Engineer: A lone cysteine stands out at the site we're considering on the regulatory protein Spx, from Lentilactobacillus, because the helix that carries it is otherwise rich in charged side chains. The binder is a nanobody, numbered sequentially along its chain. Here are the starting sequences.

Target, Spx: MKVNLLSTPSCTSCRKAKQWLIDHNVEFVERNIFANPLSEQELKQIFMLSEGGTDDVISTRSFVFDQCKDKMSSMTISQVISLLAIHPELIRRPILMDSKRIEFGFNEDEIRCFLPRVTRKCELEQMVREAL
Starting nanobody: QVQLQESGGGLVQAGGSLRLSCAASGTTSRFFVMGWYRQAPGKERELVAGILRDGDATYADSVKSRFTISRDNAKNTVYLQMNSLKPEDTAVYYCAAALGRGRGGAYWGQGTQVTVSS

In silico complex, binder last:
């Protein structure tokens, strides 16, 4: 299945993620979330796939975050989704996702899950030995 | 301070089963990789099984099909289900975990003894 790359134009990590997908021959579709904002339903899907919820999805690097961070701790998920739908700069970028899994930011160790199973198996034992 | 605590070791007859658990404390970060090593007396420590955050797992050839590694990311816990145990599986089993590849800093448990009698 094709990977969805959710990105913005002035995002260094997004550019690195795109190049990584190209270098590894991973099929993907790129979406500029400032030009084509995520709907509330799409944001619900992102939260459903996320293990860390708001900790994974929310970017703390924006001016908008600084303005609303105290209030966010008391917001429901529905309220957060509504906020992200109108303020896409609050969404951590890049997001790489398909129907089953999602990764936030560019981390080569984490995004390898989008590689074909054969490639993952060839690299897996060495990666485990190098990390441990 | 990160700490790894193994449990589930013990004495078992050949053909039996054991389930090892290893819980991490002292961090809210999810580990990139968790795994199990073992060391028998007079031998070098060897990788038994490792598992990535996404569930991809690798096994030593000597335990393939008999052992199953799994993890619970919410609990920062890794498990090793050991079936069809053999006397040659006798060793101290160590839990290991790392936040990232190539950082030189894996965390290790103190080990748990597994003894398989014939």
């Amino acid at each position: 299945m094709k990977v969805n790359l959710l990105s913005t134009p002035s995002c260094t990590s997004c550019r690195k993620a795109k190049q990584w997908l190209i270098d590894h021959n991973v099929e993907f579709v790129e979406r500029n979330i400032f030009a084509n904002p995520l709907s509330e339903q799409e944001l619900k899907q992102i939260f459903m796939l996320s293990e860390g919820g708001t900790d994974d999805v929310i970017s703390t690097r924006s001016f908008v975050f600084d303005q609303c961070k105290d209030k966010m701790s008391s917001m429901t998920i529905s309220q957060v989704i509504s906020l992200l739908a109108i303020h896409p700069e609050l969404i951590r970028r890049p997001i790489l996702m398909d129907s089953k899994r999602i990764e936030f930011g560019f981390n080569e160790d984490e995004i390898r899950c989008f590689l074909p199973r054969v490639t993952r198996k060839c690299e897996l034992e060495q990666m485990v030995r190098e990390a441990l | 301070q990160v700490q790894l605590q193994e449990s589930g070791g013990g004495l078992v007859q050949a053909g039996g089963s054991l389930r090892l658990s290893c819980a991490a404390s002292g961090t809210t970060s999810r580990f990139f990789v968790m795994g199990w090593y073992r060391q028998a007396p007079g031998k070098e420590r060897e990788l038994v099984a490792g598992i990535l955050r996404d569930g991809d797992a690798t096994y030593a050839d000597s335990v393939k099909s008999r052992f199953t590694i799994s993890r619970d990311n919410a609990k920062n816990t890794v498990y090793l289900q050991m079936n069809s145990l053999k006397p040659e599986d006798t060793a101290v089993y160590y839990c290991a975990a790392a936040l990232g590849r190539g950082r030189g800093g894996a965390y290790w448990g103190q080990g748990t003894q597994v003894t398989v009698s014939s």

Analyst: That cysteine is the target's Cys113, with acidic Asp109 and Glu110 and basic Arg112, Arg117 and Arg120 on the same stretch. Everything we discuss, structures and outcomes alike, is computed by a model and plausible, but not confirmed by measurement. The starting design is the first running best, and its placement on Spx is uncertain.

Engineer: The first variant combines G35L, at the end of CDR1, with R101W in CDR3. How does binding change?

Analyst: Predicted binding is impaired, so the running best stays. Leucine adds bulk where glycine has no side chain, and tryptophan replaces a positive charge with a large aromatic ring. Neither the old nor the new pose is trustworthy, so the contacts can't explain the result or divide the blame.

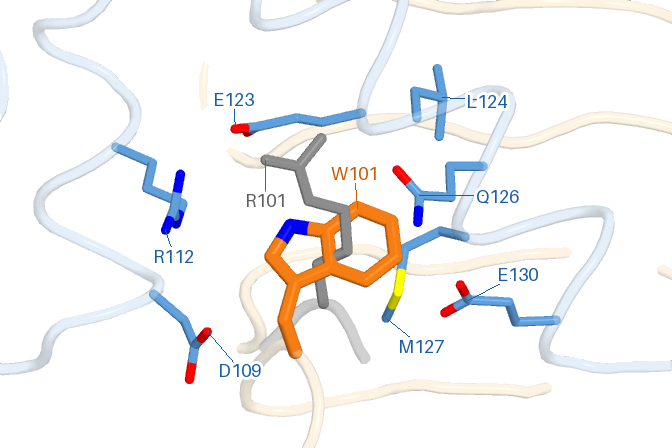
R101W in close-up, with the old binder laid onto the new pose near the target's Asp109, Met127 and Glu130; the old side chain is gray, the new one orange and the target's residues blue. The close-ups each come from a single predicted structure, whose polar contacts are dashed; the text follows the consensus of the predictions, so the two can differ.

Engineer: Next come G35Y and, at the start of CDR3, A96N. Is predicted binding stronger or weaker?

Analyst: Weaker, by prediction, and neither edit is kept. G35Y introduces a bulky aromatic side chain, while A96N swaps a small nonpolar one for a polar amide. Without a reliable pose, their effects at the interface remain unknown.

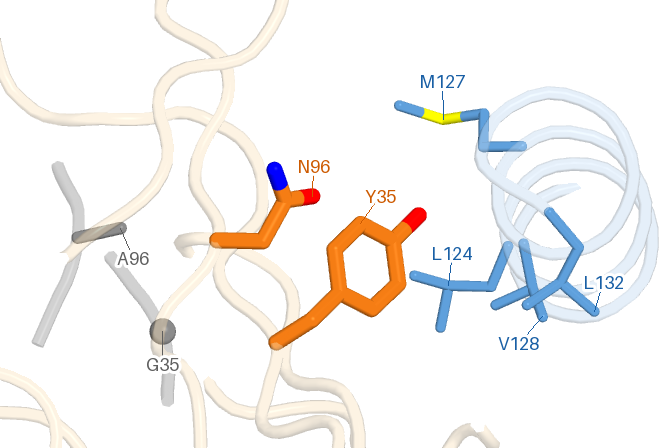
G35Y and A96N in close-up, with the target's Leu124, Met127, Val128 and Leu132.

Engineer: Now V33Y in CDR1 with A96V in CDR3. Does this pair impair binding?

Analyst: Yes, it's predicted to. The running best is unchanged. Tyrosine is larger and more polar than valine, and A96V adds a little nonpolar bulk, but no dependable contacts show which change matters.

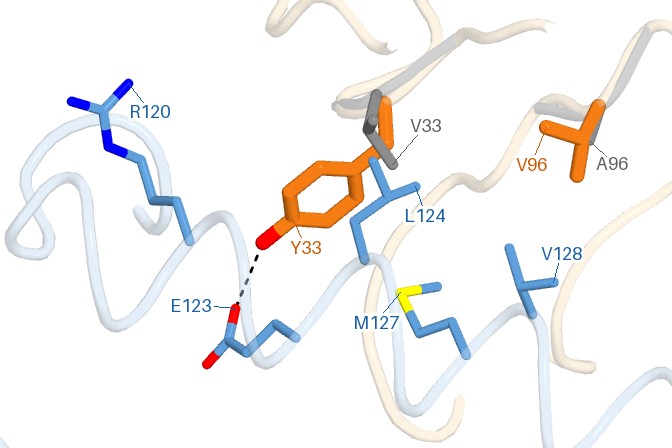
V33Y and A96V in close-up, with the old binder laid onto the new pose near the target's Leu124, Met127 and Val128.

Engineer: Moving to CDR2, the variant carries D56I and T58K. What happens to binding?

Analyst: The model predicts impaired binding, and both edits are dropped. D56I removes a negative charge and T58K adds a positive one. The target has both arginines and acids here, so charge could matter, but the uncertain pose can't test that.

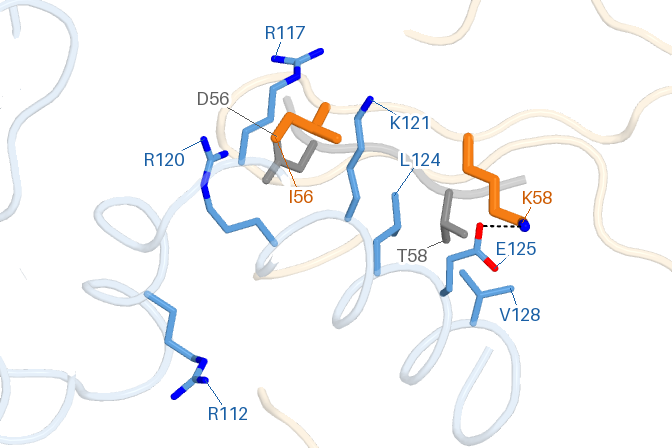
D56I and T58K in close-up, with the target's Arg117, Arg120, Leu124 and Glu125.

Engineer: R30H in CDR1 is paired with R53W in CDR2. Stronger or weaker?

Analyst: Weaker, according to the prediction, so the starting design remains the running best. Both edits give up an arginine: histidine is smaller and often neutral, and tryptophan is uncharged. Again, no secure contacts link those losses to the result.

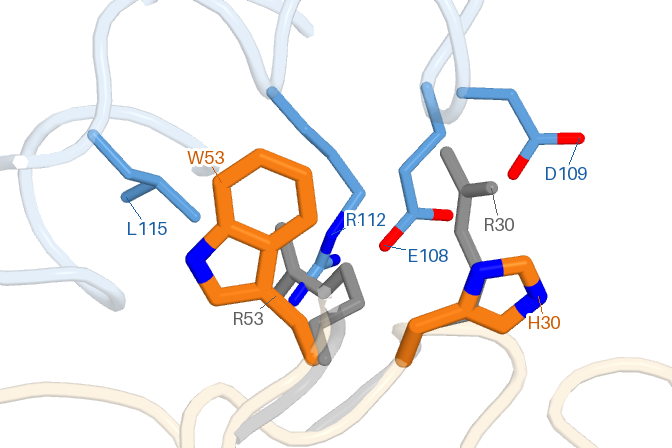
R30H and R53W in close-up, with the old binder laid onto the new pose near the target's Asp109, Arg112 and Leu115.

Engineer: What about G35M together with R53K? Is binding impaired?

Analyst: Yes, in the model's view, and neither edit is carried forward. R53K keeps the positive charge, whereas G35M adds a long nonpolar side chain. The pose is too uncertain to say which edit is responsible.

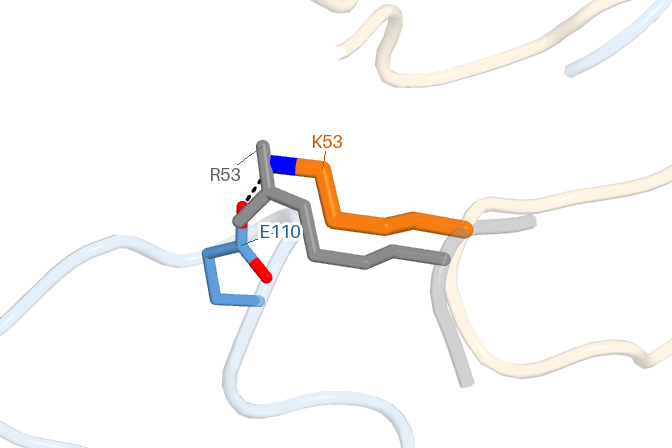
R53K in close-up, with the target's Glu110.

Engineer: The next variant has D54Y in CDR2 and G104D in CDR3. What is the effect on binding?

Analyst: Binding is predicted to improve by a large margin, so both edits join the running best. Tyr54 now lies against the target's Glu110 and Cys113, while Asp104 makes no lasting contact with Spx. Trading an acid for an aromatic ring beside Glu110 probably helps, though G104D arrives at the same time and may contribute.

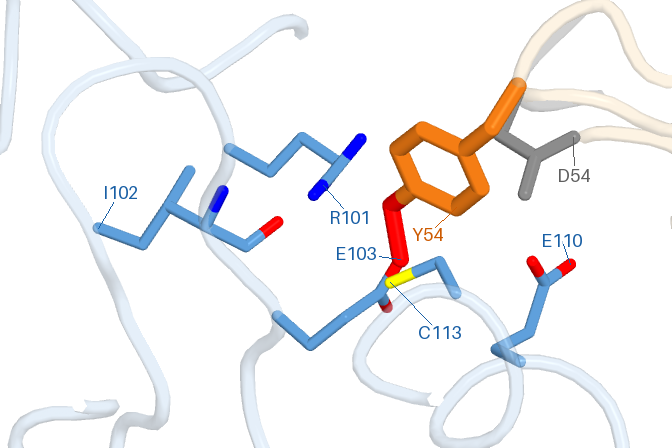
D54Y in close-up, with the target's Arg101, Glu103, Glu110 and Cys113.

Engineer: On that background, G50K and L52F both alter CDR2. Which is it, stronger or weaker?

Analyst: Much weaker, by prediction, and the running best stands. Before the edits, Leu52 rests against the target's Leu124, and Gly50 only grazes Val128. Afterwards neither position has a reliable pose. The added bulk may not fit here, but the two edits can't be separated.

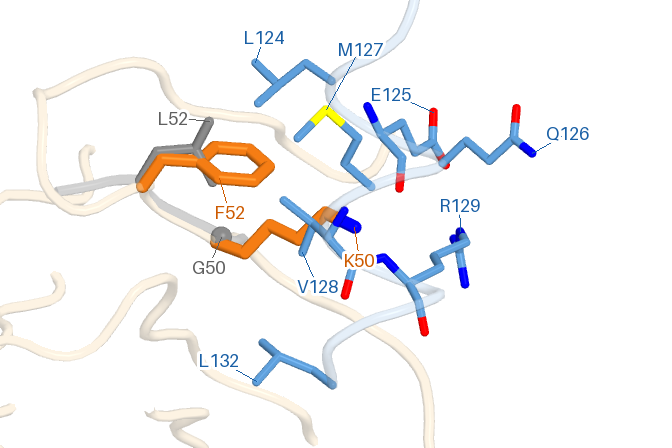
L52F and G50K in close-up, with the variant laid onto the earlier design's pose near the target's Leu124 and Val128.

Engineer: Now Y54D is tried with A106P in CDR3. Is binding impaired?

Analyst: Yes, severely, the model predicts, so Tyr54 and Ala106 stay. Asp54 loses contact with the target's Glu110 and only skims Cys113, while Pro106 still touches Leu132 as alanine did. The binder's Arg101 gains a salt bridge with the target's Glu130, but its Arg53 and Asp56 lose packing on Glu110 and Arg120. A negative charge near Glu110 is a likely problem, although A106P can't be cleared.

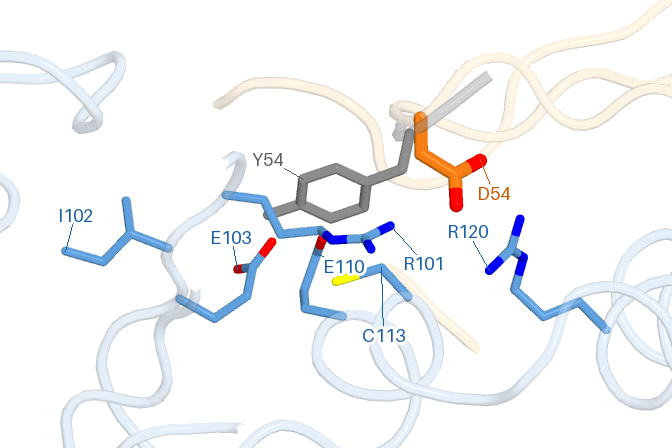
Y54D in close-up, with the target's Glu103, Glu110, Cys113 and Arg120.

Engineer: R53L in CDR2 and R101N in CDR3 come next. How does binding respond?

Analyst: It's predicted to be impaired, and both arginines remain. Arg53 forms salt bridges with the target's Glu51, Glu103 and Glu110; Leu53 only packs on Glu110. Arg101 has a salt bridge with Asp109 and packs on Met127, while Asn101 keeps just a hydrogen bond to Asp109. The pose also shifts, and Arg30 exchanges its salt bridge with the target's Asp56 for ones with Glu103 and Glu110. Lost positive charge against this acidic patch is a reasonable explanation, shared between the edits.

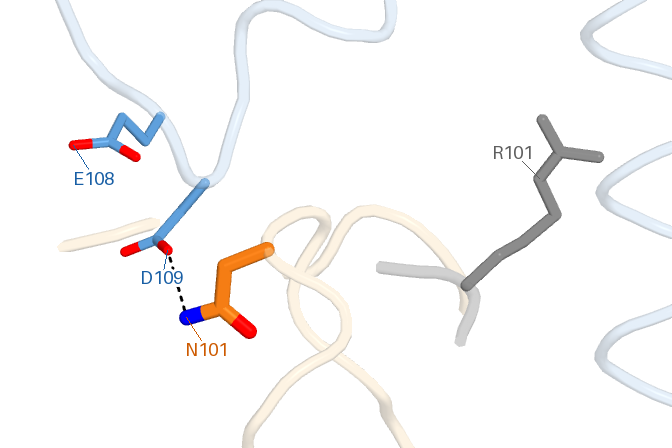
R101N in close-up, with the old binder laid onto the new pose near the target's Glu108 and Asp109.

Engineer: R30E in CDR1 is combined with R101F in CDR3. Stronger or weaker?

Analyst: Far weaker, as predicted, with nothing carried forward. In the running best, Arg30 bridges to the target's Glu51 and Asp56, and Arg101 to Asp109. The variant has no trustworthy pose. Glutamate would bring like charge towards those acids and phenylalanine offers no charge at all, so either edit could do harm.

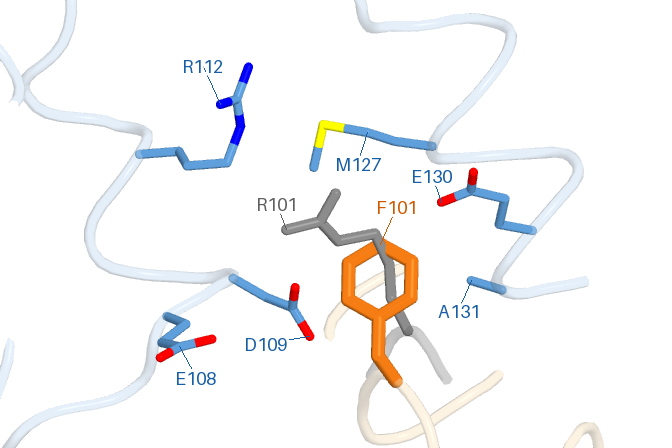
R101F in close-up, with the variant laid onto the earlier design's pose near the target's Asp109, Arg112 and Met127.

Engineer: Does changing Arg30 and Tyr54 together, as R30S and Y54H, impair binding?

Analyst: It does, heavily, in the prediction, so the running best keeps both residues. Serine is too short and uncharged to replace Arg30's salt bridges with the target's Glu51 and Asp56. Tyr54 packs on Glu110 and Cys113, but the position of His54 is unclear. The loss can't be assigned to one edit.

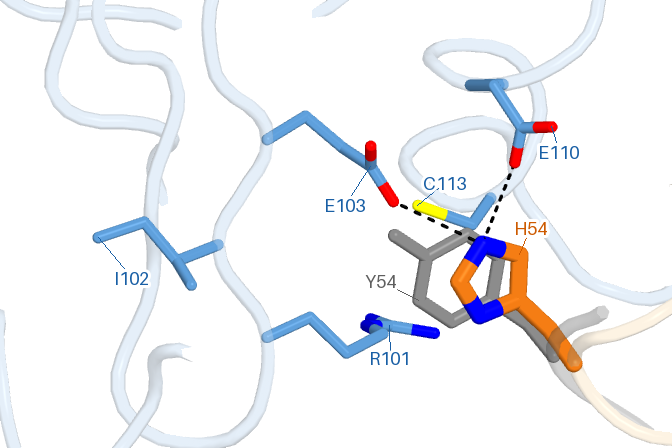
Y54H in close-up, with the target's Glu103, Glu110 and Cys113.

Engineer: Two CDR1 edits follow, S29R and V33L. What is the outcome?

Analyst: Improved binding, the model predicts, and both edits enter the running best. Residue 29 has no lasting contact with Spx before or after. Val33 packs on the target's Val128 and Leu132; Leu33 packs on Met127 and Val128. The pose shifts too, giving Tyr37 a hydrogen bond to the backbone of Val128 and Ala57 a backbone hydrogen bond to Lys121. Leucine's extra nonpolar reach may help, but S29R isn't tested separately.

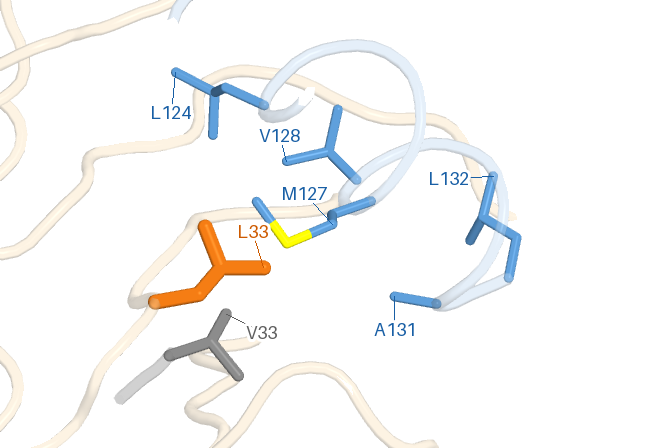
V33L in close-up, with the target's Leu124, Met127, Val128 and Leu132.

Engineer: L33V is now paired with Y54D. Would you expect stronger or weaker binding?

Analyst: Much weaker is the prediction, and Leu33 and Tyr54 stay. In the current pose, Tyr54 packs on the target's Arg101, Glu103 and Cys113, with hydrogen bonds to Glu103 and the backbone of Ile102. The variant has no dependable pose. Asp54 again puts a negative charge near acids, a probable liability, while L33V may add to the loss.

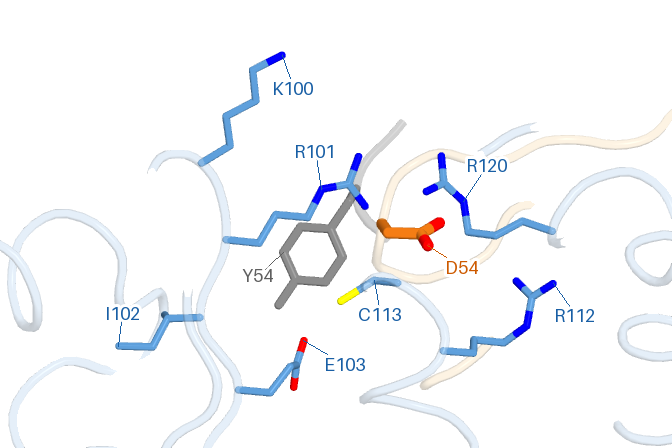
Y54D in close-up, with the target's Arg101, Ile102, Glu103 and Cys113.

Engineer: L33I goes with T58V in CDR2. Is binding impaired?

Analyst: Yes, by prediction, so neither edit is adopted. Ile33 keeps Val128 but leaves the target's Met127 for Ala131 and Leu132. Val58 retains threonine's packing on Leu124, Glu125 and Val128. Elsewhere, the hydrogen bonds from Tyr37 and Ala57 disappear, as does Arg101's salt bridge with Glu123. Isoleucine's different shape may suit the site less well, but the pairing leaves doubt.

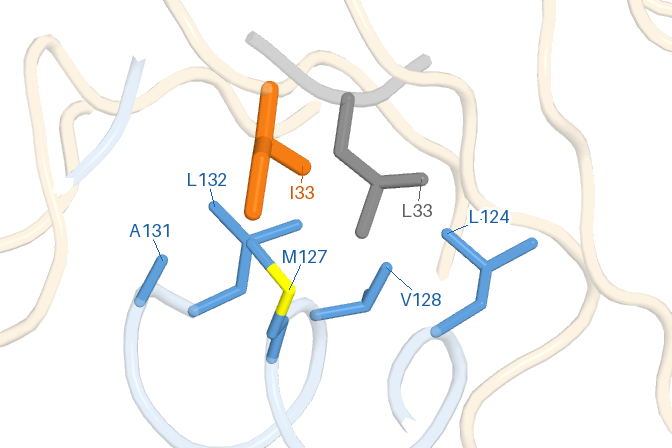
L33I in close-up, with the target's Met127, Val128, Ala131 and Leu132.

Engineer: Next are R30N in CDR1 and I51W in CDR2. How does this variant bind?

Analyst: Binding is predicted to be badly impaired, and the running best is unchanged. Asn30 keeps a hydrogen bond to the target's Glu51 but loses Arg30's salt bridges with Glu51 and Asp56. Residue 51 only brushes Leu124 in either form. Asn73 also loses its hydrogen bond to Glu51. Losing the positive charge at position 30 is a plausible cause, though I51W may play a part.

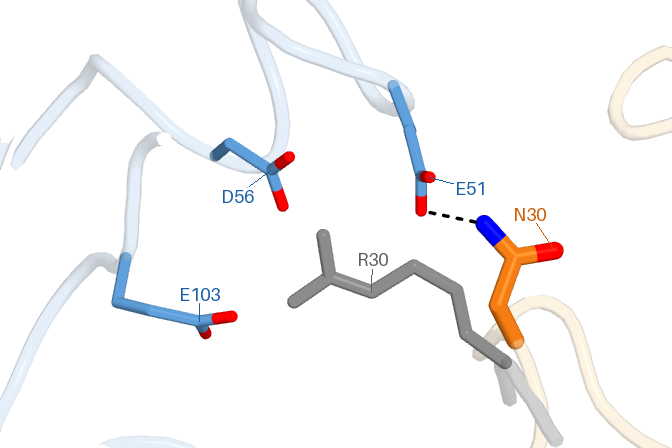
R30N in close-up, with the target's Glu51, Asp56 and Glu103.

Engineer: And Y54Q with R101N: stronger or weaker?

Analyst: Neither; predicted binding is about equal, so the running best keeps Tyr54 and Arg101. Gln54 still hydrogen-bonds to the target's Glu103 and packs on Cys113. Asn101 loses salt bridges with Asp109 and Glu123, but also removes a positive charge close to Arg112. Those effects may offset each other.

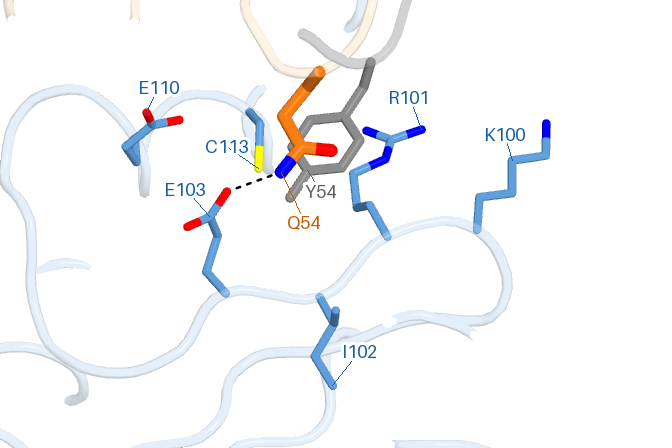
Y54Q in close-up, with the target's Ile102, Glu103, Glu110 and Cys113.

Engineer: Which design finishes as the overall best?

Analyst: The one carrying D54Y, G104D, S29R and V33L. It is predicted to be far better than the start, with moderate confidence in its interface.

Final nanobody: QVQLQESGGGLVQAGGSLRLSCAASGTTRRFFLMGWYRQAPGKERELVAGILRYGDATYADSVKSRFTISRDNAKNTVYLQMNSLKPEDTAVYYCAAALGRGRDGAYWGQGTQVTVSS

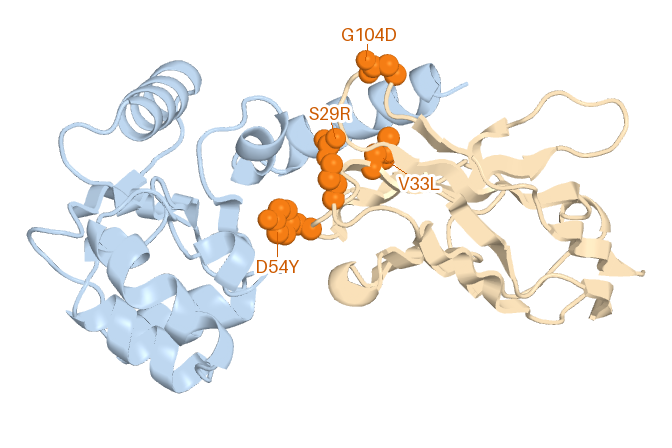
The whole final complex, with the target pale blue, the binder pale orange and the side chains that differ from the start shown as orange spheres.

Engineer: So what does this target want from a binder?

Analyst: The predictions favor positive charge facing the acids. Arg30 meets the target's Glu51 and Asp56, and Arg53 meets Glu103 and Glu110. Every replacement tried at either position ranks worse, though always alongside another edit. Arg101 is less clear-cut: asparagine accompanies one loss and one near-tie.

At position 54, they favor tyrosine, which combines packing on Cys113 with hydrogen bonding. Glutamine looks tolerable, aspartate is best avoided, and histidine remains unresolved. Facing the nonpolar Met127 and Val128, Leu33 is favored over the valine, isoleucine and tyrosine tried, again with paired edits in play. Leu52 suits Leu124, and Asp56 of the binder offers a matching charge to Arg120.

It also seems prudent to keep Gly35, Ala96 and Gly50 small, although the contacts don't establish why. What S29R and G104D contribute remains open, since neither touches Spx steadily and neither is tested alone.